How does a binder grip a surface that mixes carboxylates with hydrophobic side chains? Covering nonpolar groups is generally favorable, but taking water from a charged group is costly unless a polar partner replaces it. This site on an antibiotic biosynthesis monooxygenase from Halobacteria poses both problems.

The target sequence is: MIVLHAVFPINPDKLDEALDLAETMVEASNEEPGVINYRAATDVGAGNLLRFFEQYEDAAAMEAHVESDHFEEFEAALPDLLAGDPDITRFDVESVSDVEL

The starting binder, a nanobody, is: QVQLVESGGGLVQAGGSLRLSCAASGRTLILFLMGWFRQAPGKEREFVAAIQGSDGSTYYADSVKGRFTISRDNAKNTVYLQMNSLKPEDTAVYYCAAGFDGPDYDEDSEYNYWGQGTQVTVSS

Folding the sequences together gives this model.
Amino acid sequence: MIVLHAVFPINPDKLDEALDLAETMVEASNEEPGVINYRAATDVGAGNLLRFFEQYEDAAAMEAHVESDHFEEFEAALPDLLAGDPDITRFDVESVSDVEL
Amino acid sequence: QVQLVESGGGLVQAGGSLRLSCAASGRTLILFLMGWFRQAPGKEREFVAAIQGSDGSTYYADSVKGRFTISRDNAKNTVYLQMNSLKPEDTAVYYCAAGFDGPDYDEDSEYNYWGQGTQVTVSS
């Protein structure tokens, strides 16, 4: 399983546009074969930090996502939206379990 | 359809400089790993430099470190290789490539898209 945590610093003047595109990204990505879970959130302390949490079955699923129309649409908008460089971290995960509280 | 087109190659004397450009079309590659590779006649293609899309980190082959600089202009969807203090050993066809970010940035198998190459010739 592969997990991505992506951080996009968004120009505050573009935040509403970025959130609309992020909503489209989340909806379409969760319908992809091999996408386990795909979510977006804003940072509590910095509302212009757009964060994606992405879980893929394997590298082939992640590569298919990067070639999708919804990914390319989001990607094409980034030059106008970004206030700084993205920061994307990949985790190669061996096992997953729920934490019972 | 993704296309990568290299330009800026040519003939230069040793000690000179060239700036290579790689223009991408058909897709924005702002989130992609971008790399430069080169192949001299009768040799295997070798890694030169890379820039990661995830955080802009740059990497260089030891043979070019301190002389070559990779950079990116995301507004123009273009990657550059500034080559200074050129040596005859730098003579090769230079290829631009694009792939996914990762630790294997110096492996040609990590790159999905390749340009056709531009010739750089350094005379002694």

Numbering runs sequentially along each chain, without an antibody scheme. All structures and outcomes here come from computation, not experiment.

The target presents the helical acids E63, E67, E72 and E75, a hydrophobic patch of F8, F71, L78, L82 and P86, and a loop leading into a strand from D85 to T89. Each trial is compared with the reference, the best design so far, which is initially the starting nanobody.

## Trial 1: R27->I

The R27->I mutant shows greatly diminished predicted binding. In CDR1, R27 forms salt bridges with the target's E67, E72 and E75, packs against E72 and hydrogen-bonds to the V66 backbone. Isoleucine offers neither charge nor side-chain donors, which probably explains why the variant cannot be placed reliably.

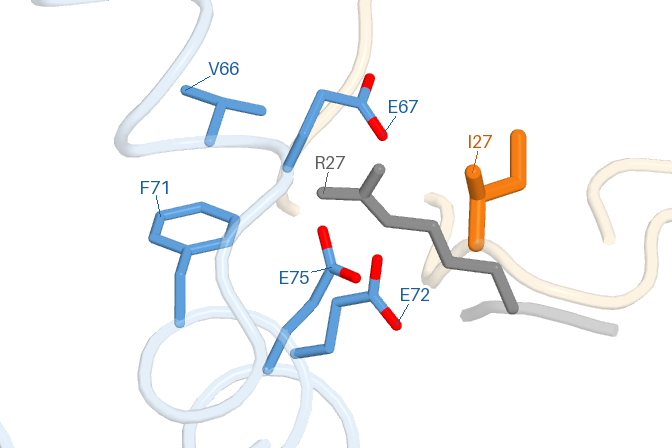
R27->I overlaid on the reference pose near V66, E67, E72 and E75, with the old side chain gray, the new one orange and target residues blue. Here and below, any dashes link polar atoms that lie close in one sampled model; the text goes by what most predictions agree on, which may be fewer bonds.

## Trial 2: R27->K

After R27->K, modelled binding deteriorates, and the pose is uncertain. Lysine keeps the positive charge, so charge alone seems insufficient. Arginine's broad guanidinium can probably reach across the glutamates and the V66 backbone in a way that a compact ammonium group cannot.

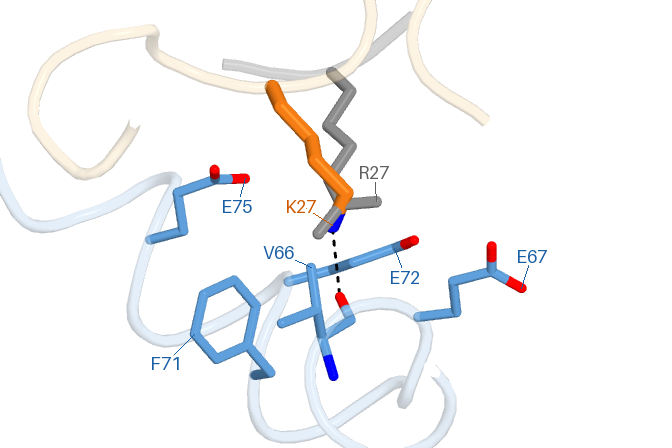
R27->K beside the target's V66, E67, F71, E72 and E75.

## Trial 3: L31->F

With L31->F engineered in, the target is expected to find the nanobody a much looser partner. L31, in CDR1, nestles against the target's F8, F71, L78 and P86. Phenylalanine is also hydrophobic but yields no dependable complex, suggesting that its larger, rigid ring does not fit.

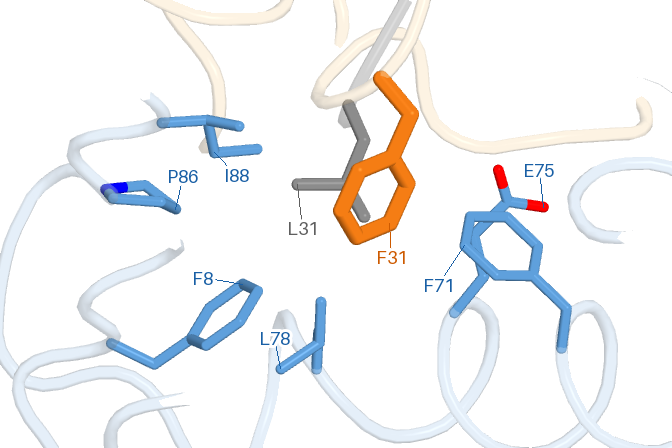
L31->F among the target's F8, F71, L78 and P86.

## Trial 4: T28->P

When it comes to T28->P, predicted binding gets worse. T28 only grazes the target's E75, A76 and P79, yet the variant's placement is doubtful. Proline restricts the backbone and removes an amide hydrogen, so it may distort CDR1 right beside R27.

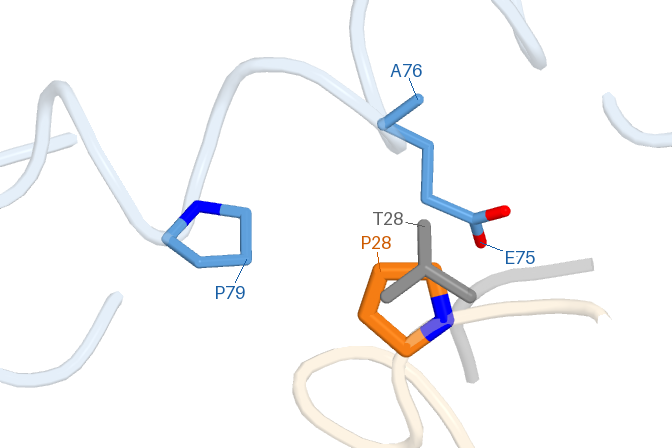
T28->P near the target's E75, A76 and P79.

## Trial 5: F32->A

The F32->A mutant preserves computed binding. F32, in CDR1, merely brushes the target's E75. Alanine makes no lasting contact, while R27 gains packing against E75. The ring appears dispensable, but with no clear gain the reference stays.

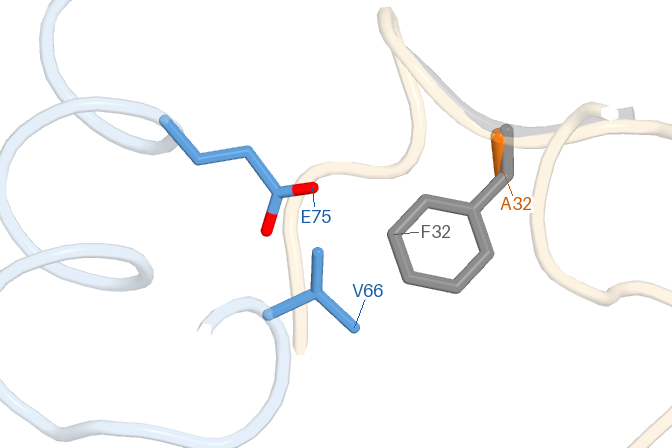
F32->A near the target's V66 and E75.

## Trial 6: S54->D

After S54->D, predicted binding remains comparable. In CDR2, S54 packs against the target's I88 and shares a main-chain hydrogen bond with D87. Aspartate packs against both and hydrogen-bonds to the I88 backbone, but brings negative charge close to D87, and the binder's I30 loses its packing on L78. Gains and costs may cancel, and serine stays.

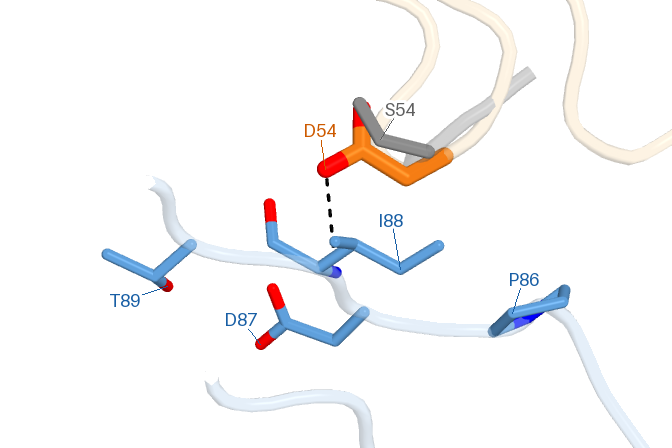
S54->D alongside the target's P86, D87, I88 and T89.

## Trial 7: F100->W

With F100->W, the target is modelled to find an essentially unchanged partner. F100, in CDR3, rests on the target's E63 and V66, whereas tryptophan rests only on V66. The larger ring seems tolerated without adding anything, and is not kept.

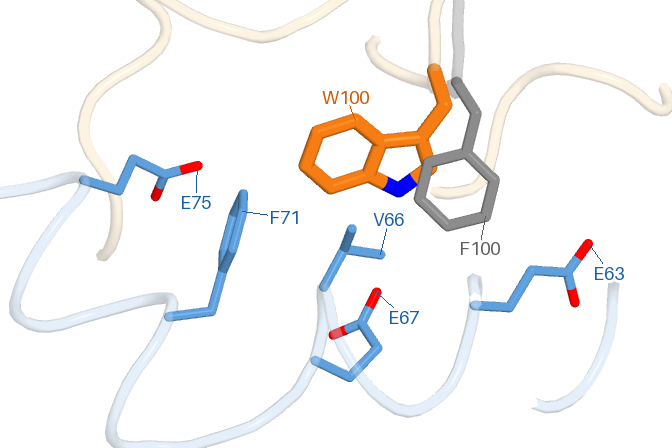
F100->W near the target's E63, V66 and E67.

## Trial 8: F32->T

For F32->T, predicted binding gets worse, with no trustworthy pose. Losing the light touch on the target's E75 cannot explain this, since alanine is tolerated. Threonine's branched, polar side chain may instead disturb CDR1.

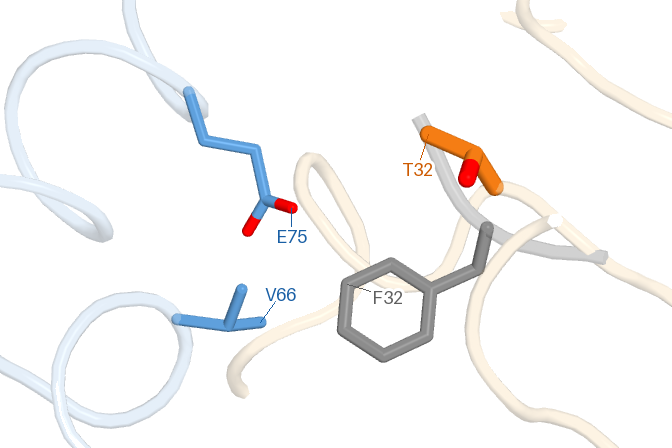
F32->T superimposed on the reference pose near the target's V66 and E75.

## Trial 9: S57->N

The S57->N mutant leaves expected binding intact. Neither residue at this CDR2 position touches the target consistently, which fits a neutral result, although the binder's F100 loses its packing on E63. The reference is unchanged.

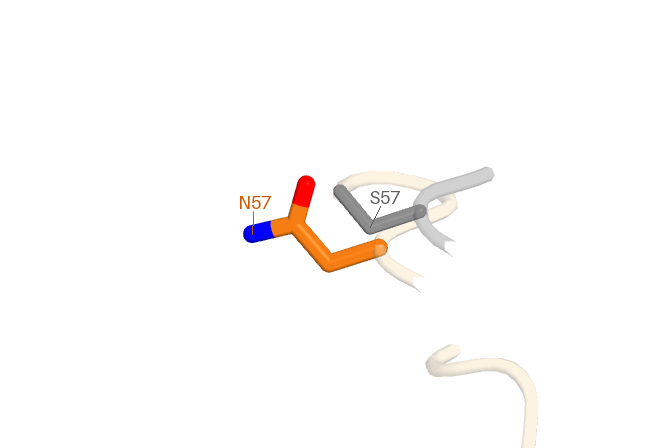
S57->N, with no target residue close enough to draw.

## Trial 10: F100->K

After F100->K, computed binding deteriorates sharply, and the pose becomes unreliable. Lysine might seem suited to the target's E63, but it removes the ring lying against E63 and V66. Since tryptophan is tolerated, a broad nonpolar face probably matters more here than charge.

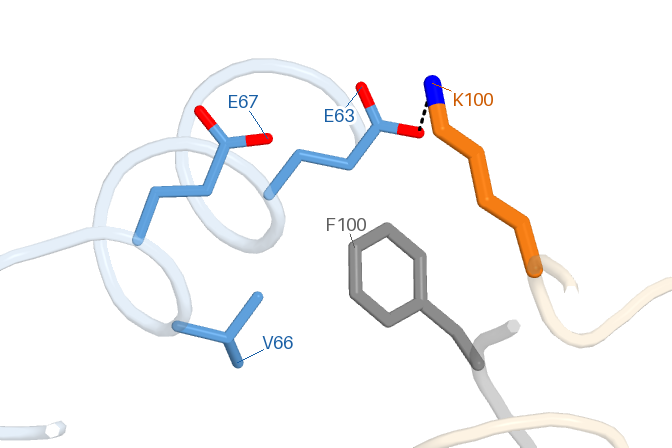
F100->K near the target's E63, V66 and E67.

## Trial 11: R27->Y

Given R27->Y, the target is predicted to find a looser partner. Tyrosine can pack and donate a hydrogen bond, but cannot replace the salt bridges to the target's E67, E72 and E75. That loss plausibly explains why no convincing complex emerges.

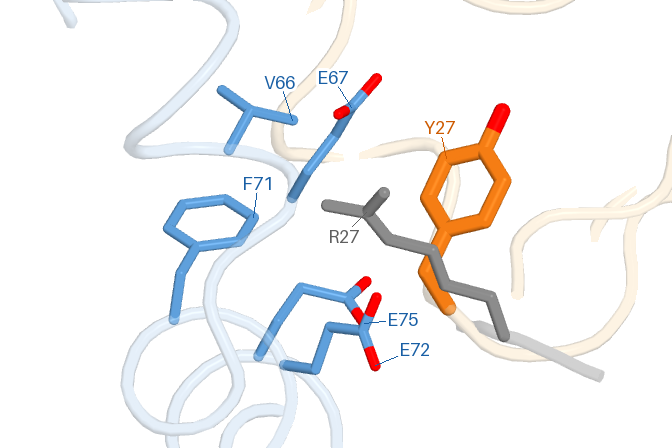
R27->Y beside the target's V66, E67, E72 and E75.

## Trial 12: R27->N

As for R27->N, modelled binding gets far worse, again without a secure pose. Asparagine is polar, but short and neutral. Together, the substitutions here suggest that the target's glutamates need arginine's combination of reach, charge and hydrogen-bond donors.

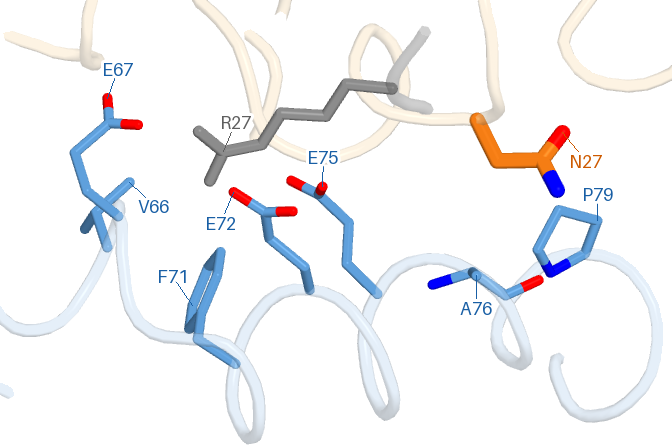
N27 from R27->N laid onto the reference pose near the target's V66, E67, E72 and E75.

## Trial 13: N112->K

The N112->K mutant shows enhanced predicted binding. N112, in CDR3, has no persistent target contact, whereas lysine forms a salt bridge with the target's E67. R27 also gains packing against E75. Unlike at position 100, the added charge displaces no existing contact, which likely helps. This variant becomes the reference.

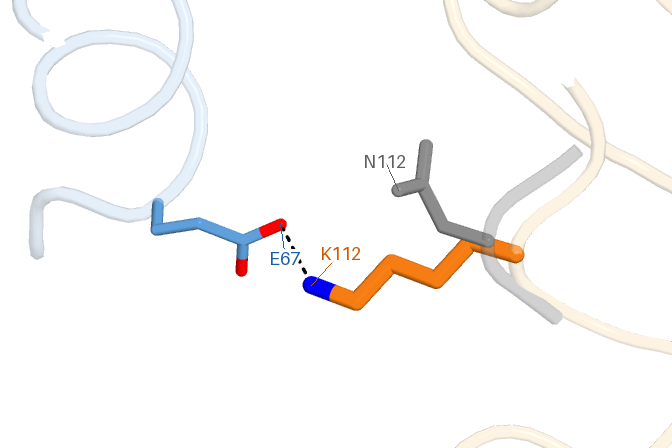
N112->K beside the target's E67.

## Trial 14: D55->R

After D55->R, computed binding improves greatly. D55, in CDR2, only skims the target's P86 and D87. Arginine packs against D87 and forms a salt bridge with it, shares a main-chain hydrogen bond with P86, and hydrogen-bonds to T89 and the I88 backbone.

The binder's I30 also gains packing on P79, and S54 changes how it hydrogen-bonds to the I88 backbone. Replacing a like charge with a long, complementary side chain probably secures CDR2 along the strand. The new reference carries K112 and R55.

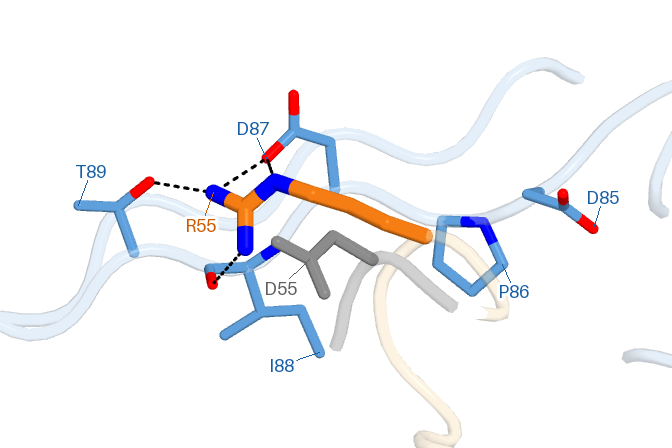
D55->R alongside the target's D85, P86, D87, I88 and T89.

## Trial 15: M34->R

With M34->R added, the target is expected to find a tighter partner. Neither residue at this CDR1 position makes steady target contact, but the binder's framework R72 gains a salt bridge with the target's D85. The effect may be indirect, through loop positioning or overall charge, though the contacts do not reveal how. R34 joins the reference.

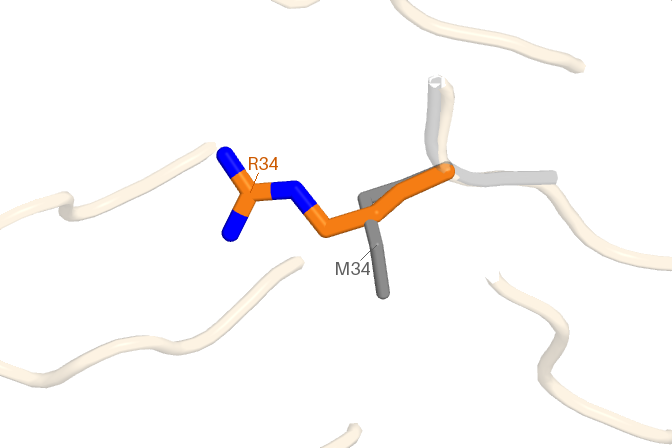
M34->R, with no target residue near enough to be shown.

## Trial 16: R55->N

Turning to R55->N, predicted binding gets worse. Asparagine only brushes the target's P86 and D87, losing the salt bridge and packing with D87 and the hydrogen bonds to P86 and T89. S54 reverts to its earlier main-chain bond with I88. Arginine thus seems to do more than remove aspartate's repulsion, and it stays.

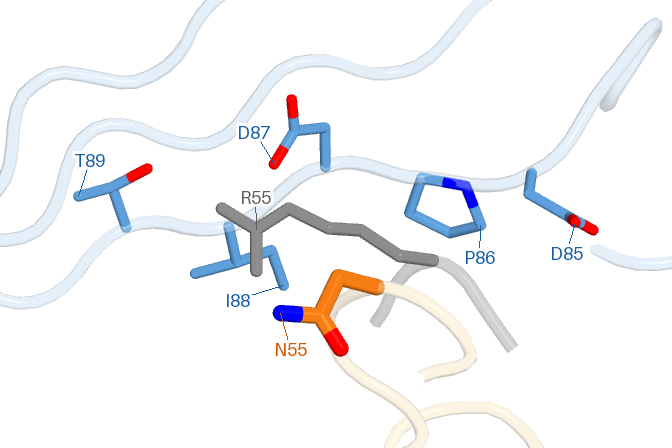
R55->N alongside the target's D85, P86, D87, I88 and T89.

## The resulting design

The best design combines N112->K, D55->R and M34->R. Its predicted binding is far better than the starting nanobody's, and its interface is modelled with confidence.

Its sequence is: QVQLVESGGGLVQAGGSLRLSCAASGRTLILFLRGWFRQAPGKEREFVAAIQGSRGSTYYADSVKGRFTISRDNAKNTVYLQMNSLKPEDTAVYYCAAGFDGPDYDEDSEYKYWGQGTQVTVSS

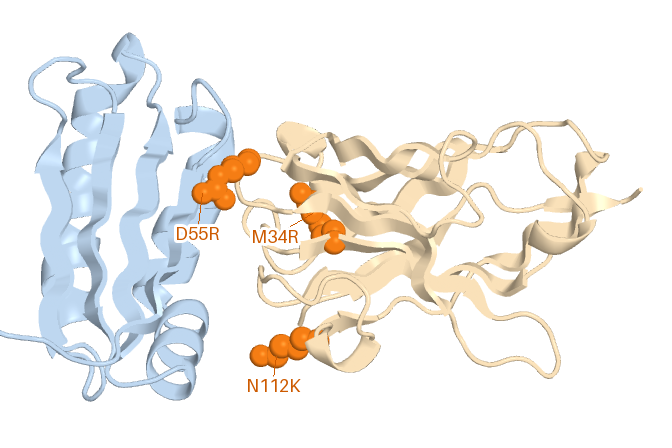
The final complex, with the target pale blue, the binder pale orange and the side chains that differ from the start as orange spheres.

## What this target wants

The predictions favor positive side chains placed to reach the target's acids: arginine at binder position 27 for E67, E72 and E75, arginine at 55 for D87 and its neighbors, and lysine at 112 for E67. They also favor arginine at 34, apparently indirectly, with framework R72 meeting the target's D85.

Nonpolar contacts call for leucine at 31 against the target's F8, F71, L78 and P86, supported by I30, and an aromatic ring at 100 against V66. Positions 54 and 57 tolerate the substitutions tried, without benefit.

The predictions argue against replacing R27, even with lysine, and against proline at 28, phenylalanine at 31, threonine at 32, aspartate or asparagine at 55, and lysine at 100. Added positive charge is favored where it preserves the existing nonpolar packing.